The target is a bacterial four helix bundle protein.

Target sequence: MEVRSYRDLMVWKKSMDLAAAVYRLTRQMPKQEEYRITSQMIRASTSVPANIAEGHGRGTRKDYANFVSIARGSLFELETFVLLVQHLKIAEDEQCVSILEQADEVSRMLTALRARLVPRT

Starting nanobody, numbered sequentially along the chain: EVQLVESGGGVVQPGGSLRLSCAASGFTISGRTMYWYRQAAGIERELIARISVSGTIDYVDSVKGRFTISRDNSENTMYLQMNSLRAEDTGLYYCAKRNWKLFKRLQFIWGQGTLVTVSS

All structures and outcomes here are computed predictions, and none has been tested experimentally.

## Design 1: G31→W and W100→F

Combining G31→W in the binder's CDR1 loop with W100→F in CDR3 gives a large predicted loss. Originally, G31 only grazes target E101, while W100 rests against target V97, L100, E101 and D104 and hydrogen bonds to E101. The variant has no reliable placement on the target. Phenylalanine cannot make tryptophan's side-chain hydrogen bond, but added bulk at position 31 could also be responsible. The starting nanobody remains the current lead.

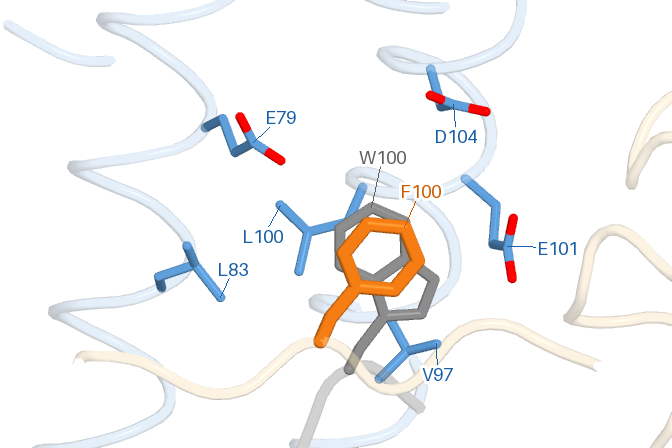
W100→F, with the old side chain in gray, the new one in orange, and target residues including V97, L100, E101 and D104 in blue. In every panel, a dashed line is a polar contact in that particular model; only those that persist from model to model count as bonds in the text.

## Design 2: S52→T and F103→G

With S52→T in CDR2 and F103→G in CDR3, the nanobody is predicted to bind worse, so neither is kept. In the current lead, S52 hydrogen bonds to target R108 and F103 leans on target H87. Glycine removes that aromatic ring, but the new binding arrangement is uncertain, and the two effects cannot be separated.

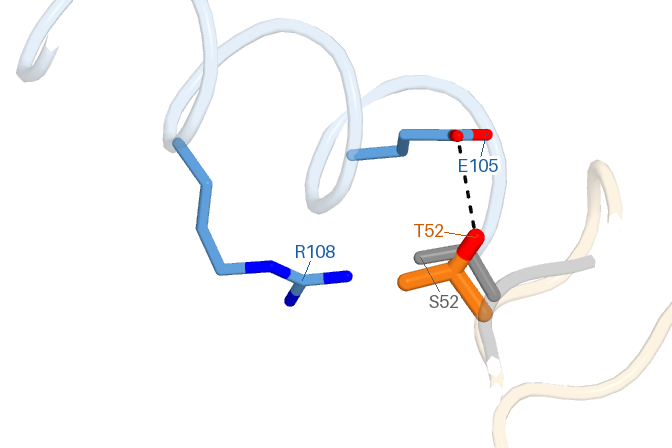
S52→T beside target E105 and R108.

## Design 3: R32→N

R32→N in CDR1 brings a predicted gain and becomes the current lead. Arginine forms a salt bridge with target E94 and lies against V97 and E101, whereas asparagine only skims the latter pair. Binder S52 also switches its hydrogen bond from target R108 to E105. Losing a salt bridge does not explain a gain, though a compact, neutral side chain may let the loops settle better.

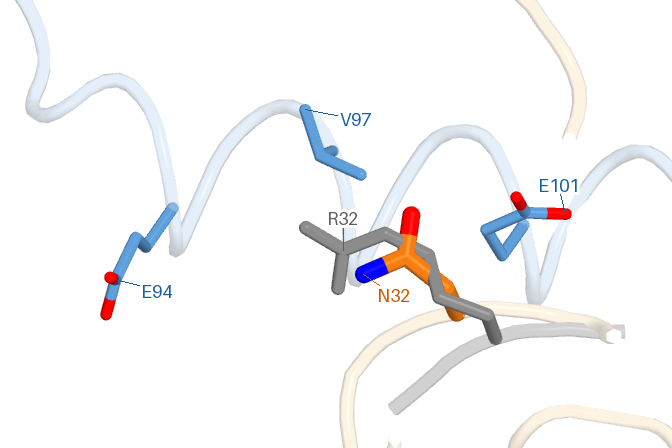
R32→N near target E94, V97 and E101.

## Design 4: W100→L

The modelled interface deteriorates sharply with W100→L in CDR3, and tryptophan stays. Its broad ring covers target L100, E101 and D104 and donates a hydrogen bond to E101. With leucine, no dependable bound structure emerges, suggesting that a smaller, purely hydrophobic side chain is not enough here.

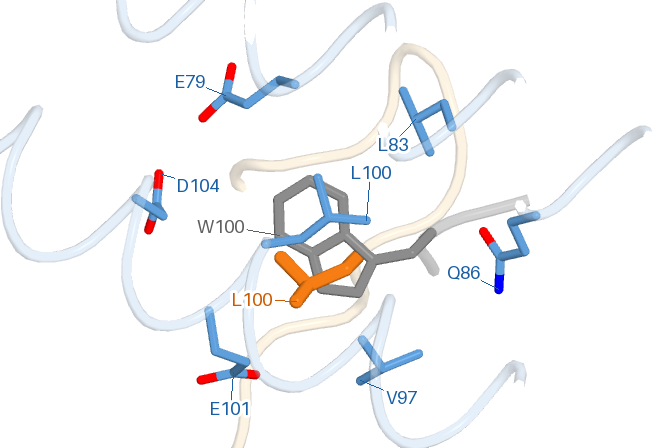
W100→L among target residues including L100, E101 and D104.

## Design 5: G31→L

G31→L in CDR1 is predicted to bind better and joins the current lead. Glycine makes only glancing contact with target V97, S98 and E101, while leucine settles against E94 and S98. The likely benefit is that it covers helix surface that glycine leaves open; even glutamate offers a hydrocarbon stem to lean on. The gain comes despite binder V53 losing contact with target Q102.

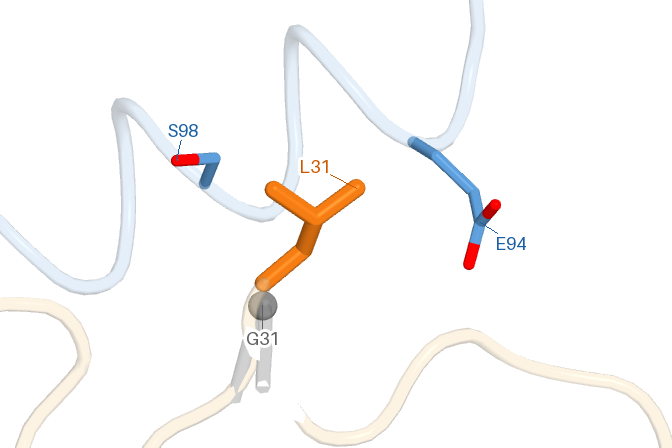
G31→L beside target E94 and S98.

## Design 6: S54→Q and L102→N

Pairing S54→Q in CDR2 with L102→N in CDR3 produces a predicted loss, and both are dropped. S54 hydrogen bonds to target K14 and E105; glutamine bonds instead to Q102 and the backbone of K14. Binder L102 sits against target L83 and H87, whereas asparagine finds no lasting partner. Binder W100 also loses contact with target D104. Giving up the leucine's hydrophobic contact is a plausible cause, but this design does not isolate it.

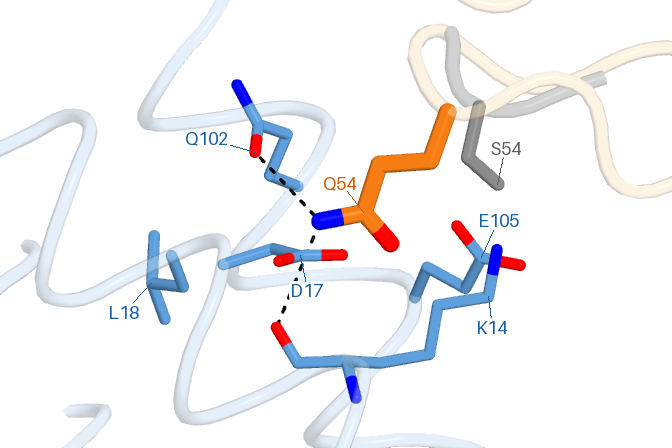
S54→Q with target residues including K14, Q102 and E105.

## Design 7: T56→K

Predicted binding weakens with T56→K in CDR2, so the current lead stands. Threonine hydrogen bonds to target E105. Lysine could in principle pair with that glutamate, but it lies against target M109 instead, and binder S54 loses its bond to target K14. A short hydroxyl side chain seems better matched to this polar network.

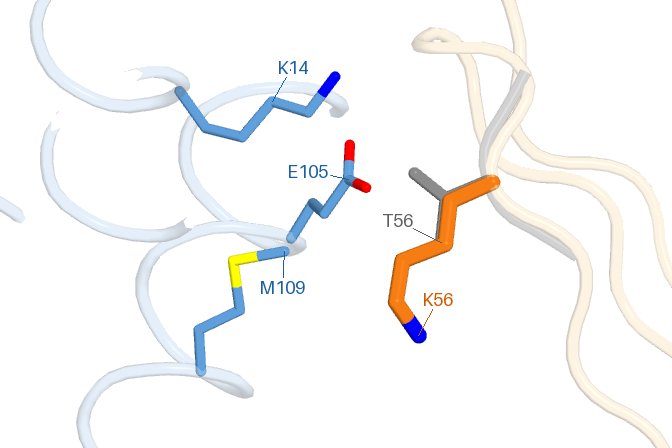
T56→K near target K14, E105 and M109.

## Design 8: S54→Y

S54→Y in CDR2 leaves predicted binding about the same and is not adopted. Serine's hydrogen bonds to target K14 and E105 give way to tyrosine's packing against K14, Q102 and E105. Binder T56 loses its bond to target E105, while binder R50 gains a salt bridge there. These gains and losses may roughly cancel.

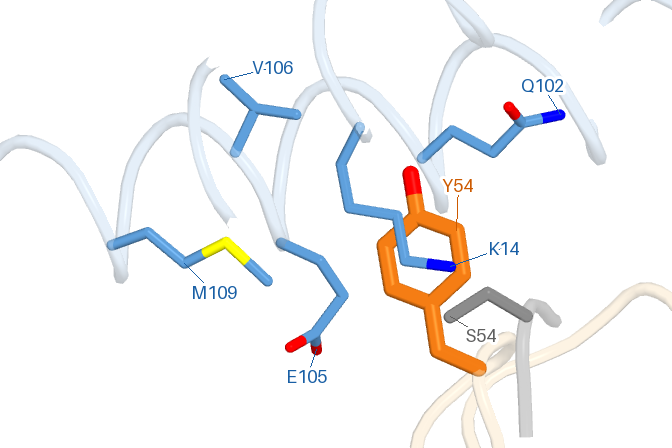
S54→Y among target residues including K14, Q102 and E105.

## Design 9: F27→M

The prediction hardly moves with F27→M in CDR1, and phenylalanine is retained. Either side chain only brushes target E94, consistent with a position on the fringe of the interface. Binder W100 loses contact with target V97 at no evident cost.

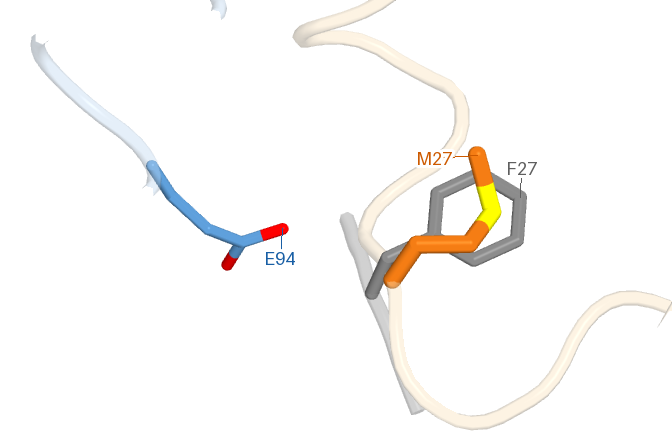
F27→M beside target E94.

## Design 10: R98→T

R98→T in CDR3 is predicted to bind worse and is set aside. Arginine forms a salt bridge with target D104, while the short, neutral threonine only just reaches target E101. Binder T33 also loses its backbone hydrogen bond to E101, and binder W100 its contact with target V97. Position 98 appears to need a positive charge with enough reach to meet the aspartate.

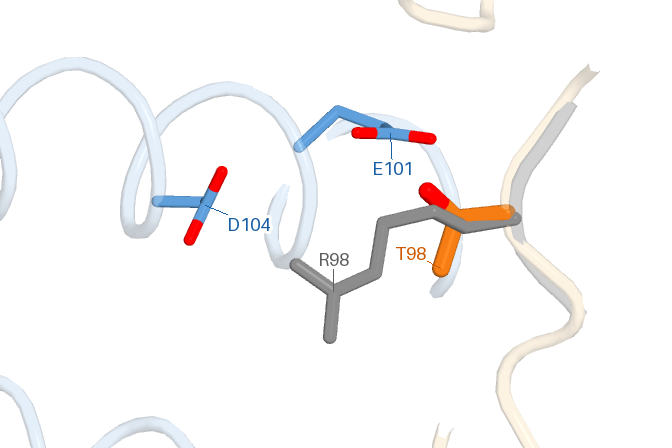
R98→T near target E101 and D104.

## Design 11: N32→D

A large predicted loss follows N32→D in CDR1, so asparagine stays. It sits lightly against target V97 and E101, whereas the aspartate variant cannot be placed with confidence. Because the side chains are so similar in shape, charge is the likely problem: aspartate would bring a negative group close to target E101 on an already acidic surface.

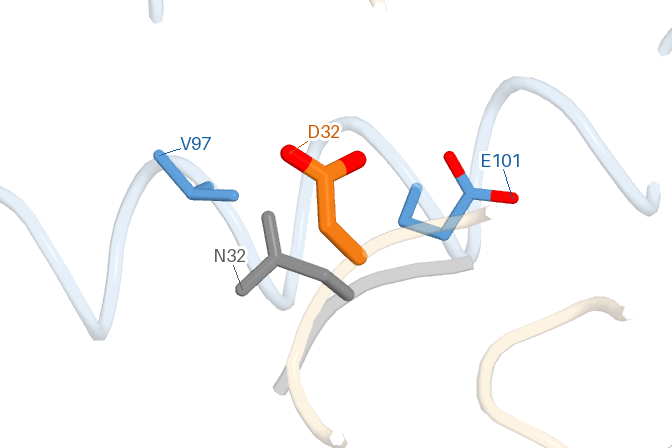
N32→D beside target V97 and E101.

## Design 12: S54→T and R98→K

With S54→T in CDR2 and R98→K in CDR3, the modelled interface improves, and both enter the current lead. T54 preserves serine's hydrogen bonds to target K14 and E105 and adds packing against E105. K98 preserves the salt bridge to target D104, although it lies near the similarly charged target R108.

Elsewhere, binder W100 gains a backbone hydrogen bond to target Q86, and binder V53 regains contact with target Q102. Keeping the chemistry while adjusting the shape may refine the fit, but neither substitution can be credited alone.

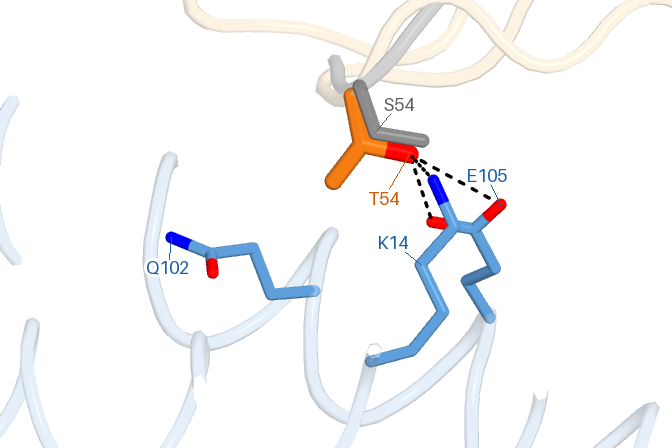
S54→T with target K14, Q102 and E105.

## Design 13: K98→Y

K98→Y in CDR3 is predicted to bind far worse, leaving the current lead unchanged. Lysine's salt bridge to target D104 disappears, and tyrosine makes only faint contact with target E101 and D104. Removing a positive charge near target R108 evidently does not compensate. As with threonine, the result points to the value of the salt bridge, and the bulky ring may add a further cost.

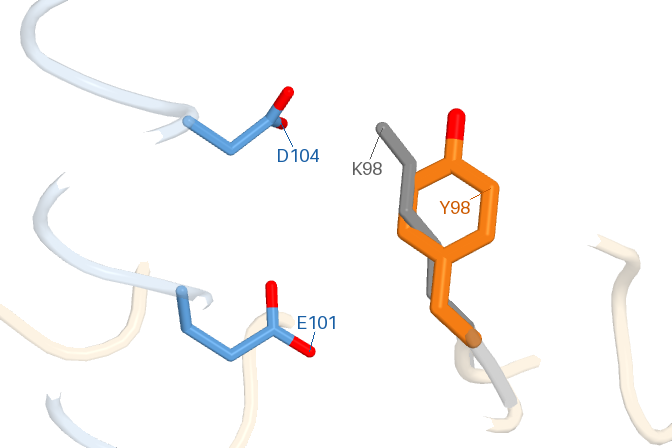
K98→Y near target E101 and D104.

## Design 14: L102→I

L102→I in CDR3 makes little predicted difference and is not carried forward. Isoleucine keeps leucine's contacts with target L83 and H87 and also reaches L84. In exchange, binder W100 loses its backbone bond to target Q86, and binder K101 its salt bridge with target D93. Either branched hydrophobic side chain seems acceptable here.

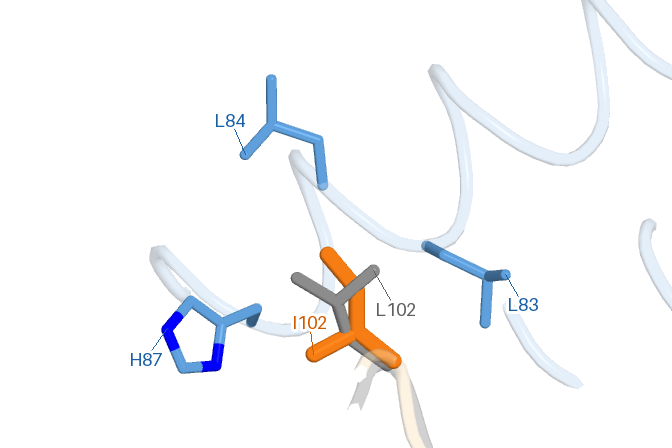
L102→I beside target L83, L84 and H87.

## Design 15: W100→R

W100→R in CDR3 causes a large predicted loss and is discarded. Like tryptophan, arginine lies against target V97, L100, E101 and D104 and keeps the backbone bond to Q86. It even forms salt bridges with target E101 and D104, so the contacts alone do not explain the loss. Perhaps a rigid aromatic ring suits the hydrophobic part of this patch better than a flexible, charged chain.

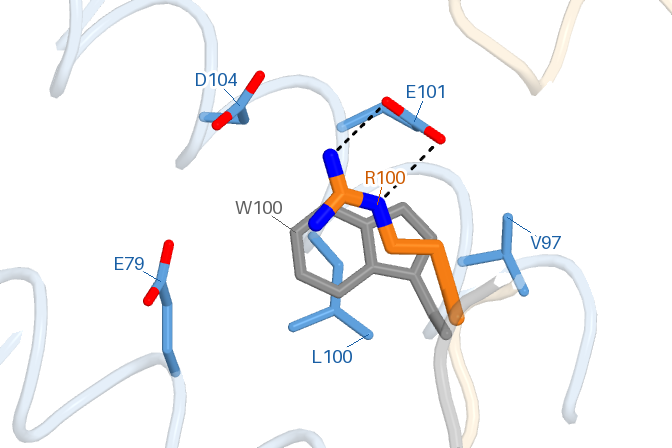
W100→R among target residues including V97, L100, E101 and D104.

## Design 16: W100→K

With W100→K in CDR3, the modelled interface deteriorates greatly, and tryptophan is kept. Lysine touches target L100 and E101 but gives up the contacts with V97 and D104 and the hydrogen bonds to Q86 and E101. Positive charge again appears to be a poor replacement for the large ring.

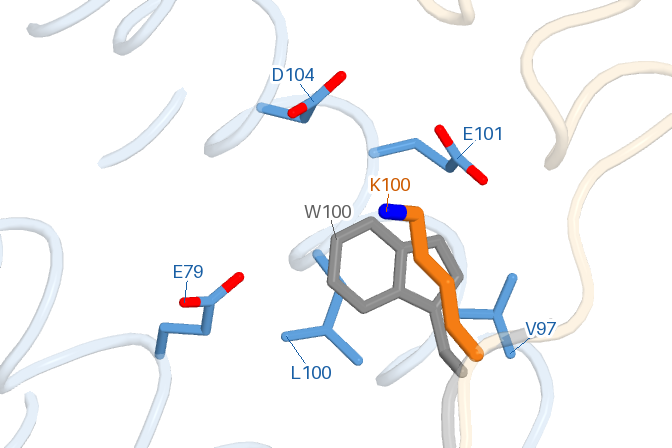
W100→K with target residues including V97, L100, E101 and D104.

## What the predictions favor

The best design overall is design 12, which carries G31→L, R32→N, S54→T and R98→K. It is predicted to bind far better than the starting nanobody, with a confidently modelled interface.

Final sequence: EVQLVESGGGVVQPGGSLRLSCAASGFTISLNTMYWYRQAAGIERELIARISVTGTIDYVDSVKGRFTISRDNSENTMYLQMNSLRAEDTGLYYCAKKNWKLFKRLQFIWGQGTLVTVSS

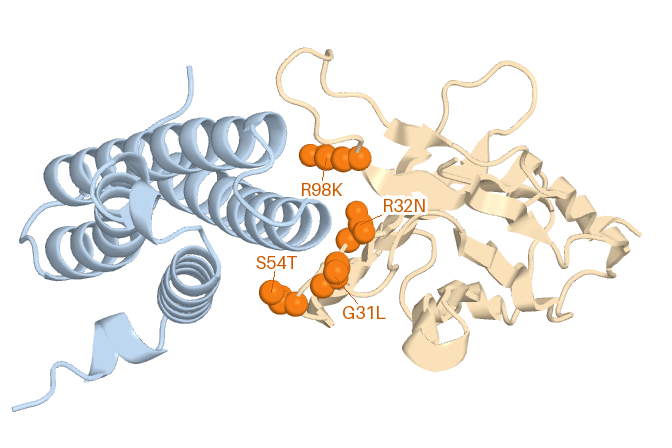
The final complex, with the target in pale blue, the binder in pale orange and the side chains that differ from the start as orange spheres.

In CDR3, the predictions favor tryptophan at binder position 100, where it covers target V97 and L100 and hydrogen bonds to E101. Position 98 does best with a long, positive side chain that pairs with target D104. Leucine or isoleucine suits binder position 102, against target L83 and H87. Binder F103 also meets H87 and binder K101 pairs with target D93, though neither is tested alone.

In CDR1, the favored choices are leucine at 31, against target E94 and S98, and a compact, neutral asparagine at 32. In CDR2, short hydroxyl side chains at 52, 54 and 56 bond with target E105, and those at 54 and 56 also reach target K14. Position 54 tolerates tyrosine as well.

The predictions argue against replacing binder W100, removing the positive charge at 98 or placing an acid at 32. They also discourage adding positive charge simply because the target surface is acidic: arginine at 32, lysine at 56 and either one at 100 all fare worse than the neutral residues of the final design.